# Fitting two helices to the strands of a DUF4783 protein

The site on this DUF4783 domain-containing protein from Bacteroidales posed a problem of mixed chemistry. Its strands displayed aromatic and aliphatic side chains among charged ones, so a binder had to cover greasy surface while leaving nearby charges either a partner or access to water.

Target sequence: MKVFAKIFTSLTVMLSLFSGTAVADSYDVFVPIAKYLGNGDAERLSAWFDDNLEITIMSTTNDSSKNQAKQILKAFFDNHTPRSFEIRHTASRSNSKYALGFLNAGGEVFEVTIFVSDCGGRYKIQQLKIDRIR

Starting minibinder, 74 residues: MDDDDRKILRDLAFLLRKLAQLDANADPNNEKYKQLREFIIEIARKLLVKYRRRRRRRRRRRRRRRRRRRRRRR

Backbone model:
Amino acid sequence: MKVFAKIFTSLTVMLSLFSGTAVADSYDVFVPIAKYLGNGDAERLSAWFDDNLEITIMSTTNDSSKNQAKQILKAFFDNHTPRSFEIRHTASRSNSKYALGFLNAGGEVFEVTIFVSDCGGRYKIQQLKIDRIR
Amino acid sequence: MDDDDRKILRDLAFLLRKLAQLDANADPNNEKYKQLREFIIEIARKLLVKYRRRRRRRRRRRRRRRRRRRRRRR
């Protein structure tokens, strides 16, 4: 029984590596979030927002609805066009995850932190912070 | 010091600044604040351990090179 389960688990990991797609149980939620940040896709990124979240852009913090945060983020991307986003560090607990990354946008580098929590079986962004490094 | 060491130290500095910002601006009884603080400390601790391990490896390599140089000059 345990040997069969270990073989099955190992095969699932190998398939994920070859396909480049995350399996739901081992899915890294920061993969799509990082993609949308790096592409400046506020619309698709906002699908990961909780109904209300804390968004901080360059020291201005708002407790915002999903739609308000999307509009704030669109304005940021209009003024600082993303070129790339790299996640540097992550940490996880049973119901929450945290990431620290760096966004190259508009010729500047921003530090980004992302806090997600499990909301009814799906992770949603509770906090997004974007601050200028310089 | 190499580029990887510089990245580790830079990331540590950013984490310490984030921790200071969090502690200065948040209600210490807020559960979100407590979780964020724990995440930042966890990542910083891991980076510090990584940096100290890398420093030990560099010191061992320098000692090996000095002993090999002394043997070749004899």

Nothing was measured in a lab: the structures were computed, and each mutant was judged by how its predicted interface scored. Every mutant was made from the best design so far and compared with it.

## The charged rim and the middle of helix 2

The first mutant, with glutamate in place of Arg17 and glutamine in place of Glu42, came out behind in the prediction. On helix 2, Glu42 had formed a salt bridge with the target's Arg93, whereas glutamine lay against the target's Ala91. On helix 1, position 17 lost a marginal contact with target Glu111, and Lys18 lost its bridge to target Asp131. Reduced charge pairing was a plausible cause.

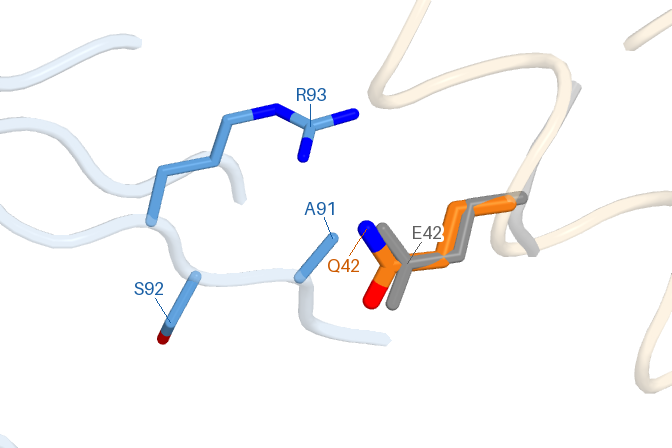
Glutamine (new, orange) in place of Glu42 (old, gray), with the target's Ala91, Ser92 and Arg93 in blue. Here and below, any dashes link polar atoms that lie close in one sampled model; a bond that most other predictions lack is treated as absent in the text.

Glutamine in place of Lys7, with lysine in place of Phe39, was far inferior by the score. Lys7 had only grazed target Arg88, but Phe39 had rested across the target's Ala91 to Arg93, Ser96 to Tyr98, and Phe115. The mutant could not be placed reliably, perhaps because a charged chain was a poor substitute for a ring in so enclosed a spot.

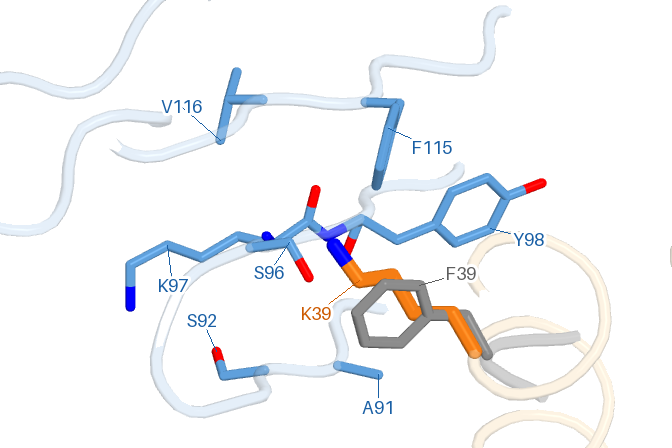
Lysine in place of Phe39, overlaid on the earlier pose near the target's Ala91, Tyr98 and Phe115.

Methionine in place of Asp11, alanine in place of Phe14, glutamine in place of Glu38 and tyrosine in place of Phe39 together fell far behind in the prediction. Asp11 had bridged to target Arg88 and hydrogen-bonded to target His89, Phe14 had covered the target's Phe102 and Ile133, and Glu38 had brushed its Arg93. With so much altered and no dependable pose, the tyrosine's added hydroxyl could not be singled out.

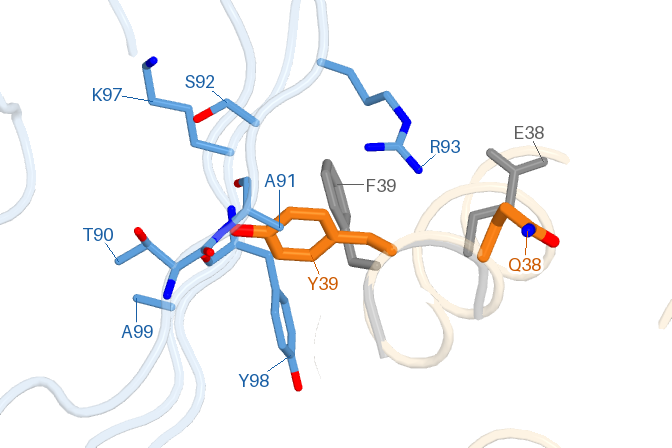
Tyrosine in place of Phe39 and glutamine in place of Glu38, overlaid on the earlier pose near target Arg93 and Tyr98.

## Around the target's His89

A mutant carrying valine in place of Arg17 and phenylalanine in place of Leu47 also finished far behind. Arg17 had been peripheral, while Leu47, on helix 2, had leaned on target His89. The ring may have been too bulky there, or valine may have weakened helix 1, but the pose was too uncertain to tell.

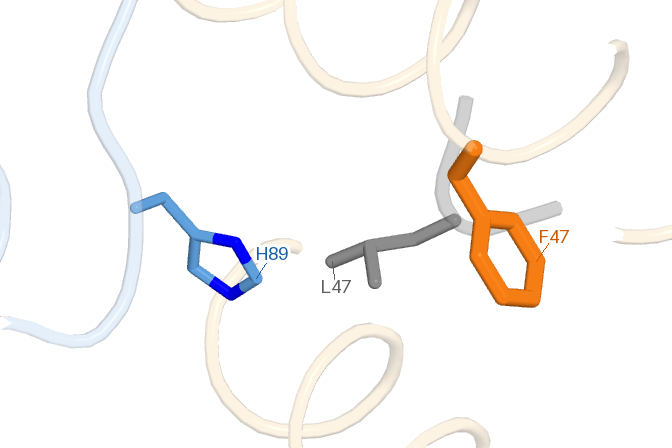
Phenylalanine in place of Leu47, beside the target's His89.

With tyrosine in place of Asp11 and threonine in place of Leu47, the design was much inferior by the score. Both original residues had touched target His89, one from each helix. No convincing complex emerged, possibly because this joint grip and the salt bridge to target Arg88 were disturbed at once.

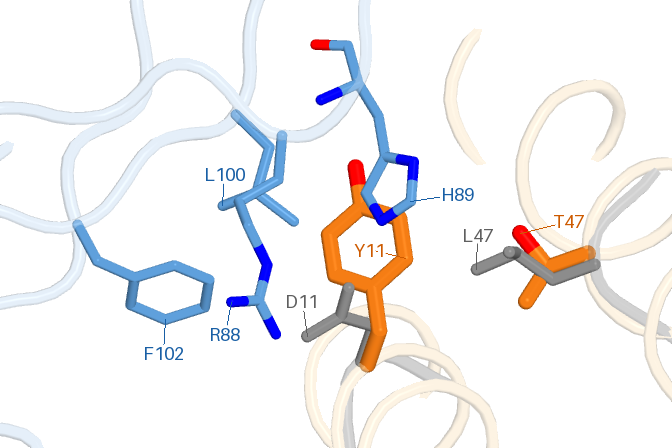
Tyrosine in place of Asp11 and threonine in place of Leu47, overlaid on the earlier pose near target Arg88 and His89.

## Across the target's Tyr98, Leu100 and Phe115

The next mutant had arginine in place of Asp11, phenylalanine in place of Leu15, tryptophan in place of Gln35 and leucine in place of Ile43, and it came out far behind. The last three positions had touched the target's Leu100, Phe115 and Tyr98, respectively, among other residues. Its placement was unresolved, leaving crowding by the larger rings and repulsion between the new arginine and target Arg88 as possible explanations.

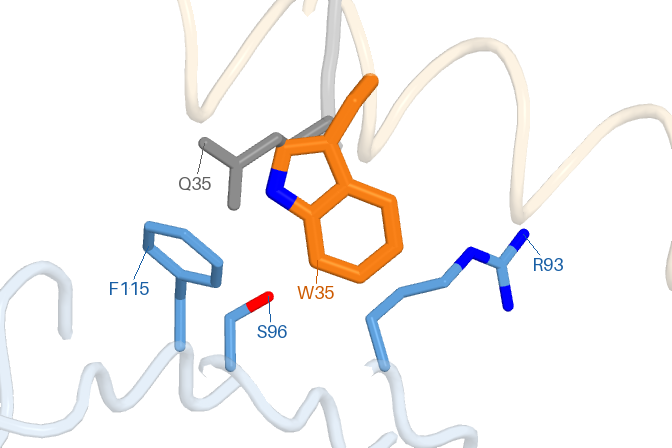
Tryptophan in place of Gln35, overlaid on the earlier pose near target Arg93, Ser96 and Phe115.

Leucine in place of Lys7 and arginine in place of Leu36 proved far inferior by the score. Position 7 stayed marginal. Leu36 had nestled against the target's Tyr98 and Phe115; arginine kept Phe115 but left Tyr98, forming a salt bridge with target Glu54 and a hydrogen bond with target Gln127. Meanwhile, the binder's Lys32 lost its hold on Glu54 and Phe115, and its Gln35 lost a hydrogen bond to target Ser96. The new polar contacts apparently did not repay what they displaced.

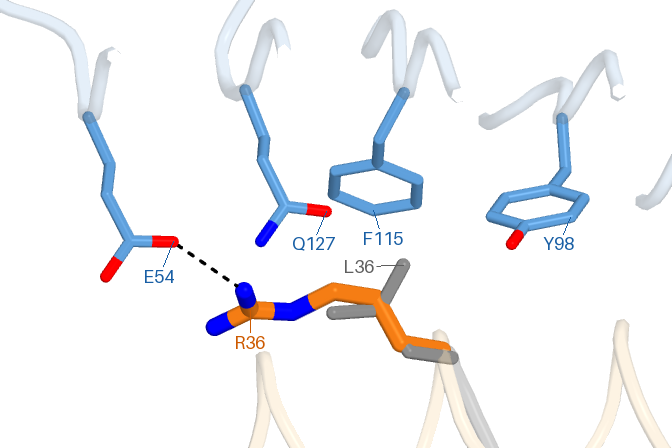
Arginine in place of Leu36, among the target's Glu54, Tyr98, Phe115 and Gln127.

The prediction put a mutant with leucine in place of Asp11 and threonine in place of Leu15 far behind. Leucine resembles aspartate in size but could not pair with target Arg88, and threonine offered target Leu100 less nonpolar surface than Leu15 had. Either loss might explain why no trustworthy pose was found.

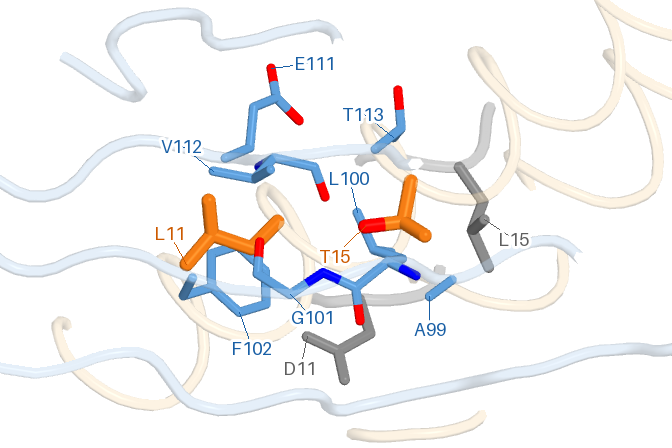
Leucine in place of Asp11 and threonine in place of Leu15, overlaid on the earlier pose near target Leu100 and Phe102.

Arginine in place of Lys32, together with leucine in place of Gln35, came out ahead in the prediction. Position 32 traded its salt bridge with target Glu54 for a hydrogen bond to target Gln126, and position 35 gave up its hydrogen bond to target Ser96. Both still lay against target Phe115. Leucine's hydrocarbon and arginine's flat guanidinium group can each suit an aromatic neighbour, so either could have helped. Both mutations were carried forward.

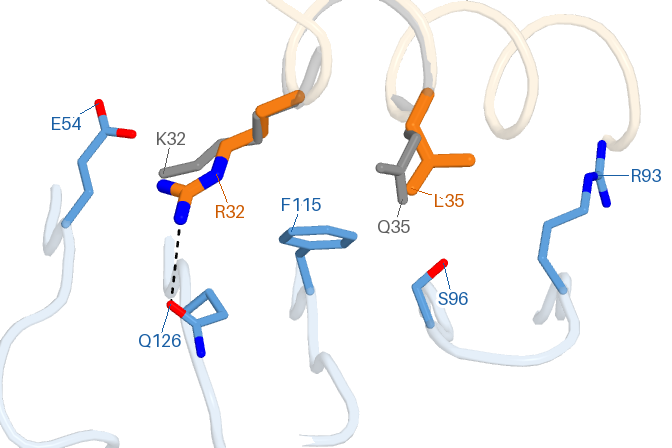
Arginine in place of Lys32 and leucine in place of Gln35 near target Phe115 and Gln126, with the old binder overlaid on the new pose.

## Helix 1 at the target's Phe102, helix 2 at its Ala91

Isoleucine in place of Phe14 and phenylalanine in place of Arg56 left the mutant far behind the new best design. Phe14 had contacted the target's Phe102 and Ile133, while Arg56 had no lasting partner. The mutant had no reliable pose from which to read a cause.

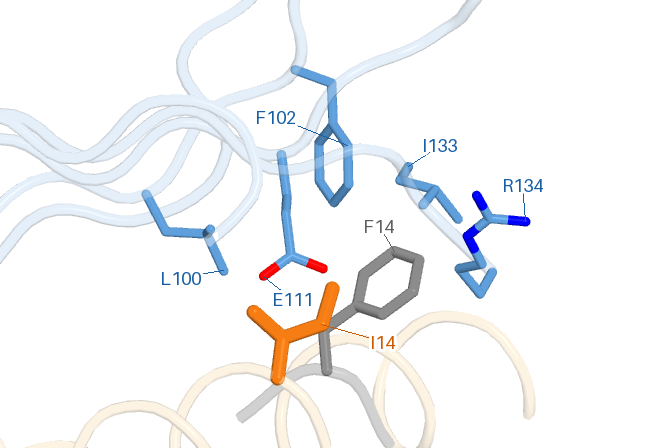
Isoleucine in place of Phe14, near the target's Leu100, Phe102 and Ile133.

Isoleucine in place of Phe14 appeared again, now with methionine in place of Lys34, leucine in place of Ile43 and glutamine in place of Arg53, and this mutant was superior by the score. Ile14 kept target Phe102 and exchanged target Ile133 for Leu100. Leu43 retained the target's His89, Ala91 and Tyr98 but let go of Thr90. Positions 34 and 53 had no persistent contacts before or after. Subtle repacking may have helped, though no mutation was isolated, and a ring at position 14 was evidently dispensable here. All four joined the best design so far.

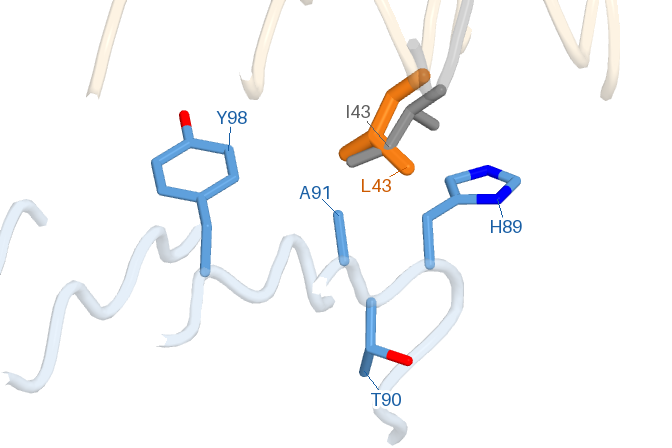
Leucine in place of Ile43, beside the target's His89, Thr90, Ala91 and Tyr98.

## The contact face of helix 2

Aspartate in place of Lys7, tryptophan in place of Asp11, glutamine in place of Leu36 and lysine in place of Phe39 made a design far inferior by the score. The acid that had paired with target Arg88 was gone, and two nonpolar partners of the target's Tyr98 and Phe115 had turned polar. Any of these could have contributed to the lack of a settled pose.

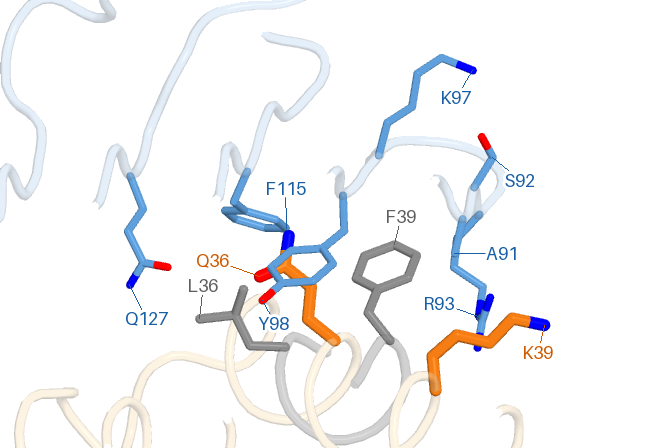
Lysine in place of Phe39 and glutamine in place of Leu36, overlaid on the earlier pose near target Tyr98 and Phe115.

Another mutant combined valine in place of Arg32, arginine in place of Leu36, serine in place of Glu38 and alanine in place of Leu47, and came out far behind. Val32 lost the hydrogen bond to target Gln126 and scarcely reached target Phe115. Arg36 again paired with target Glu54, this time leaving both Tyr98 and Phe115. Ser38 replaced a salt bridge to target Arg93 with hydrogen bonds, and Ala47 fell short of target His89. Lost nonpolar packing seemed the common thread.

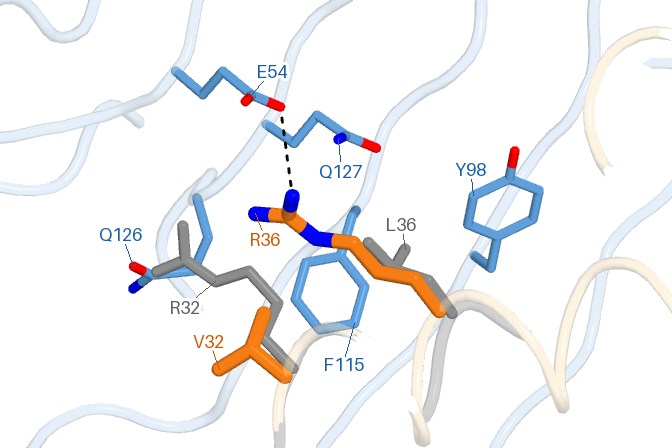
Arginine in place of Leu36 and valine in place of Arg32, near target Glu54, Tyr98, Phe115 and Gln126.

With arginine in place of both Lys7 and Lys18, isoleucine in place of Asp23 and methionine in place of Phe39, the design was inferior by the score. Position 7 stayed beside the like-charged target Arg88, and position 23 stayed off the interface. Arg18 kept the bridge to target Glu111 and added one to target Asp131. Met39 touched the target's His89 to Ala91 and Tyr98 but missed much of the ring's footprint, including Phe115. The binder shifted, its Leu36 leaving Phe115 and its Ile40 leaving Tyr98, which may have outweighed the gains.

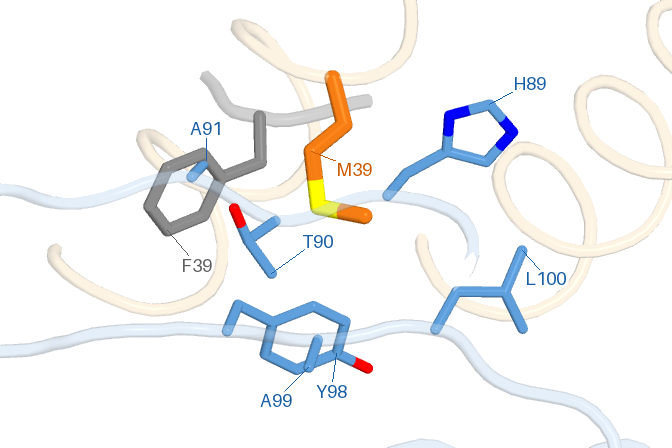
Methionine in place of Phe39 near target His89, Ala91 and Tyr98, with the old binder overlaid on the new pose.

Tyrosines in place of Arg32 and Leu36, plus valines in place of Ile40 and Leu43, landed far behind in the prediction. Between them, the original residues had covered the target's Tyr98 and Phe115. The complex could not be modelled with confidence; plausibly, adding rings at one end of this helical face while trimming the other spoiled its fit.

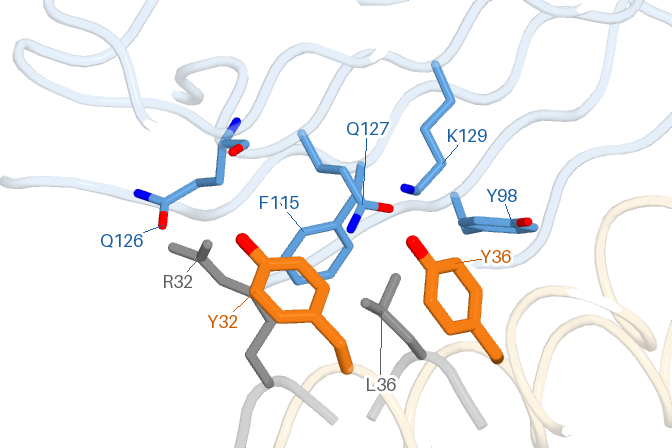
Tyrosines in place of Arg32 and Leu36, overlaid on the earlier pose near target Tyr98, Phe115 and Gln126.

Aspartate in place of Glu38 and isoleucine in place of Phe39 came out behind. The shorter acid still paired with target Arg93, but Ile39 reached only the target's His89, Thr90 and Ala91. The pose moved, and despite new contacts from the binder's Glu31 and Arg32, its Glu42 lost the bridge to Arg93. Its Leu36 and Ile40 shed the same aromatic contacts as in the methionine mutant, suggesting that position 39 needed phenylalanine's shape as well as its greasiness.

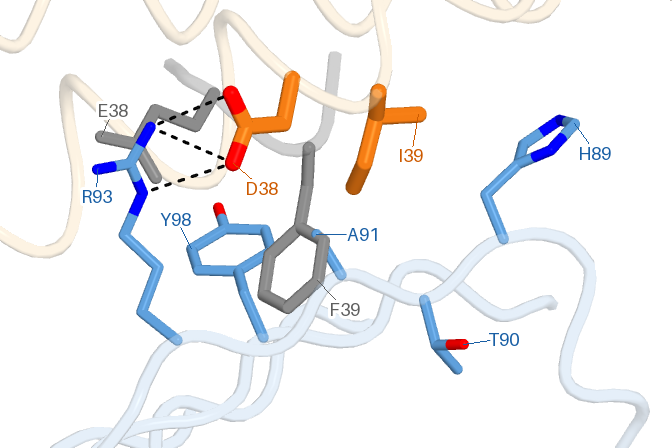
Isoleucine in place of Phe39 and aspartate in place of Glu38 near target Ala91 and Arg93, with the old binder overlaid on the new pose.

## The binder's tail and the target's acidic edge

Phenylalanine in place of Arg56 and tryptophan in place of Arg63 finished about level in the prediction and were not kept. Neither position, out in the arginine-rich end of helix 2, engaged the target steadily before or after. Phe56 and Ile14 had now each been tolerated in other combinations, so their earlier joint result remained unexplained.

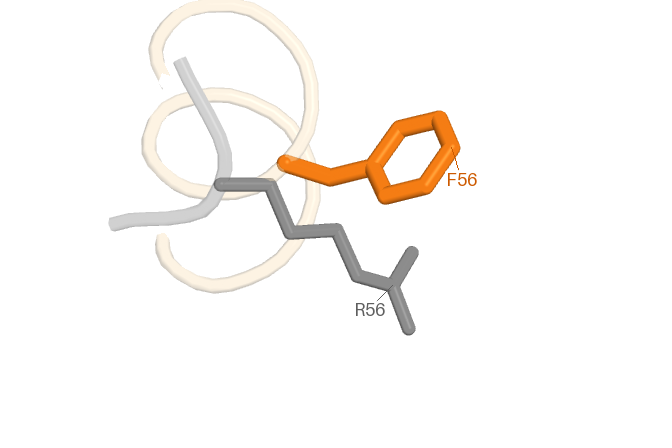
Phenylalanine in place of Arg56, with no target residue near enough to draw.

Glutamine in place of Leu16, paired with arginine in place of Lys18, was far inferior by the score. Lys18 had bridged to target Glu111 and touched target Thr113; arginine added a bridge to the target's Asp131, a hydrogen bond to Thr113 and contact with Lys129. As in the other Arg18 mutant, however, the binder shifted, pulling its Asp11 off target Phe102 and its Leu36 off target Phe115. Position 16 had no stable target contact in either form, though its leucine may have supported the binder's own fold.

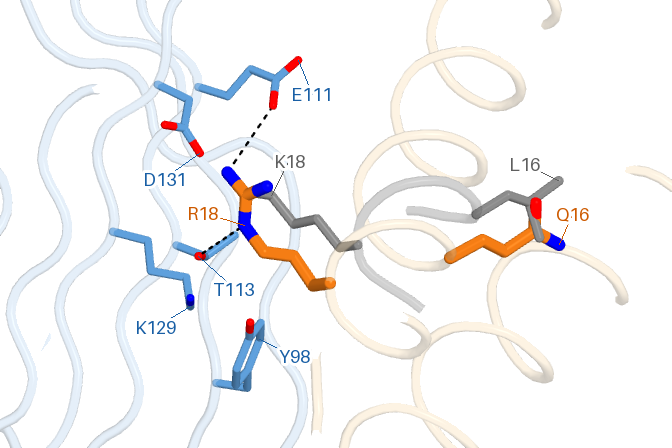
Arginine in place of Lys18 and glutamine in place of Leu16, with target Glu111, Thr113 and Asp131.

## The whole interface

The best design overall carried Ile14, Arg32, Met34, Leu35, Leu43 and Gln53. It came out ahead of the starting binder, and its interface was predicted with confidence.

Final sequence: MDDDDRKILRDLAILLRKLAQLDANADPNNERYMLLREFIIELARKLLVKYRQRRRRRRRRRRRRRRRRRRRRR

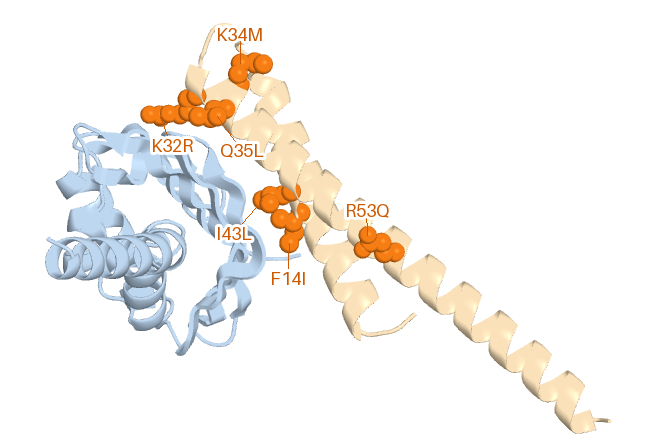
The final complex, with the target pale blue, the binder pale orange and side chains that differ from the start as orange spheres.

The predictions favored a nonpolar face on helix 2, centred on phenylalanine at 39. Leucines at 35 and 36 covered target Phe115, Ile40 and Leu43 met target Tyr98, and Leu47 reached target His89. On helix 1, hydrophobic residues at 14 and 15 covered the target's Leu100 and Phe102.

Around that core, they favored matched polar partners: binder Asp11 for the target's Arg88 and His89, Arg17 and Lys18 for its Glu111, acids at 38 and 42 for its Arg93, and Arg32 for its Gln126.

They disfavored mutants that replaced Asp11, Phe39 or Leu47, put polar or bulky side chains at 36, or gained salt bridges at the expense of packing on the target's aromatic rings. Because mutations always came in groups, these were recurring patterns in the predictions, with no single residue tested alone.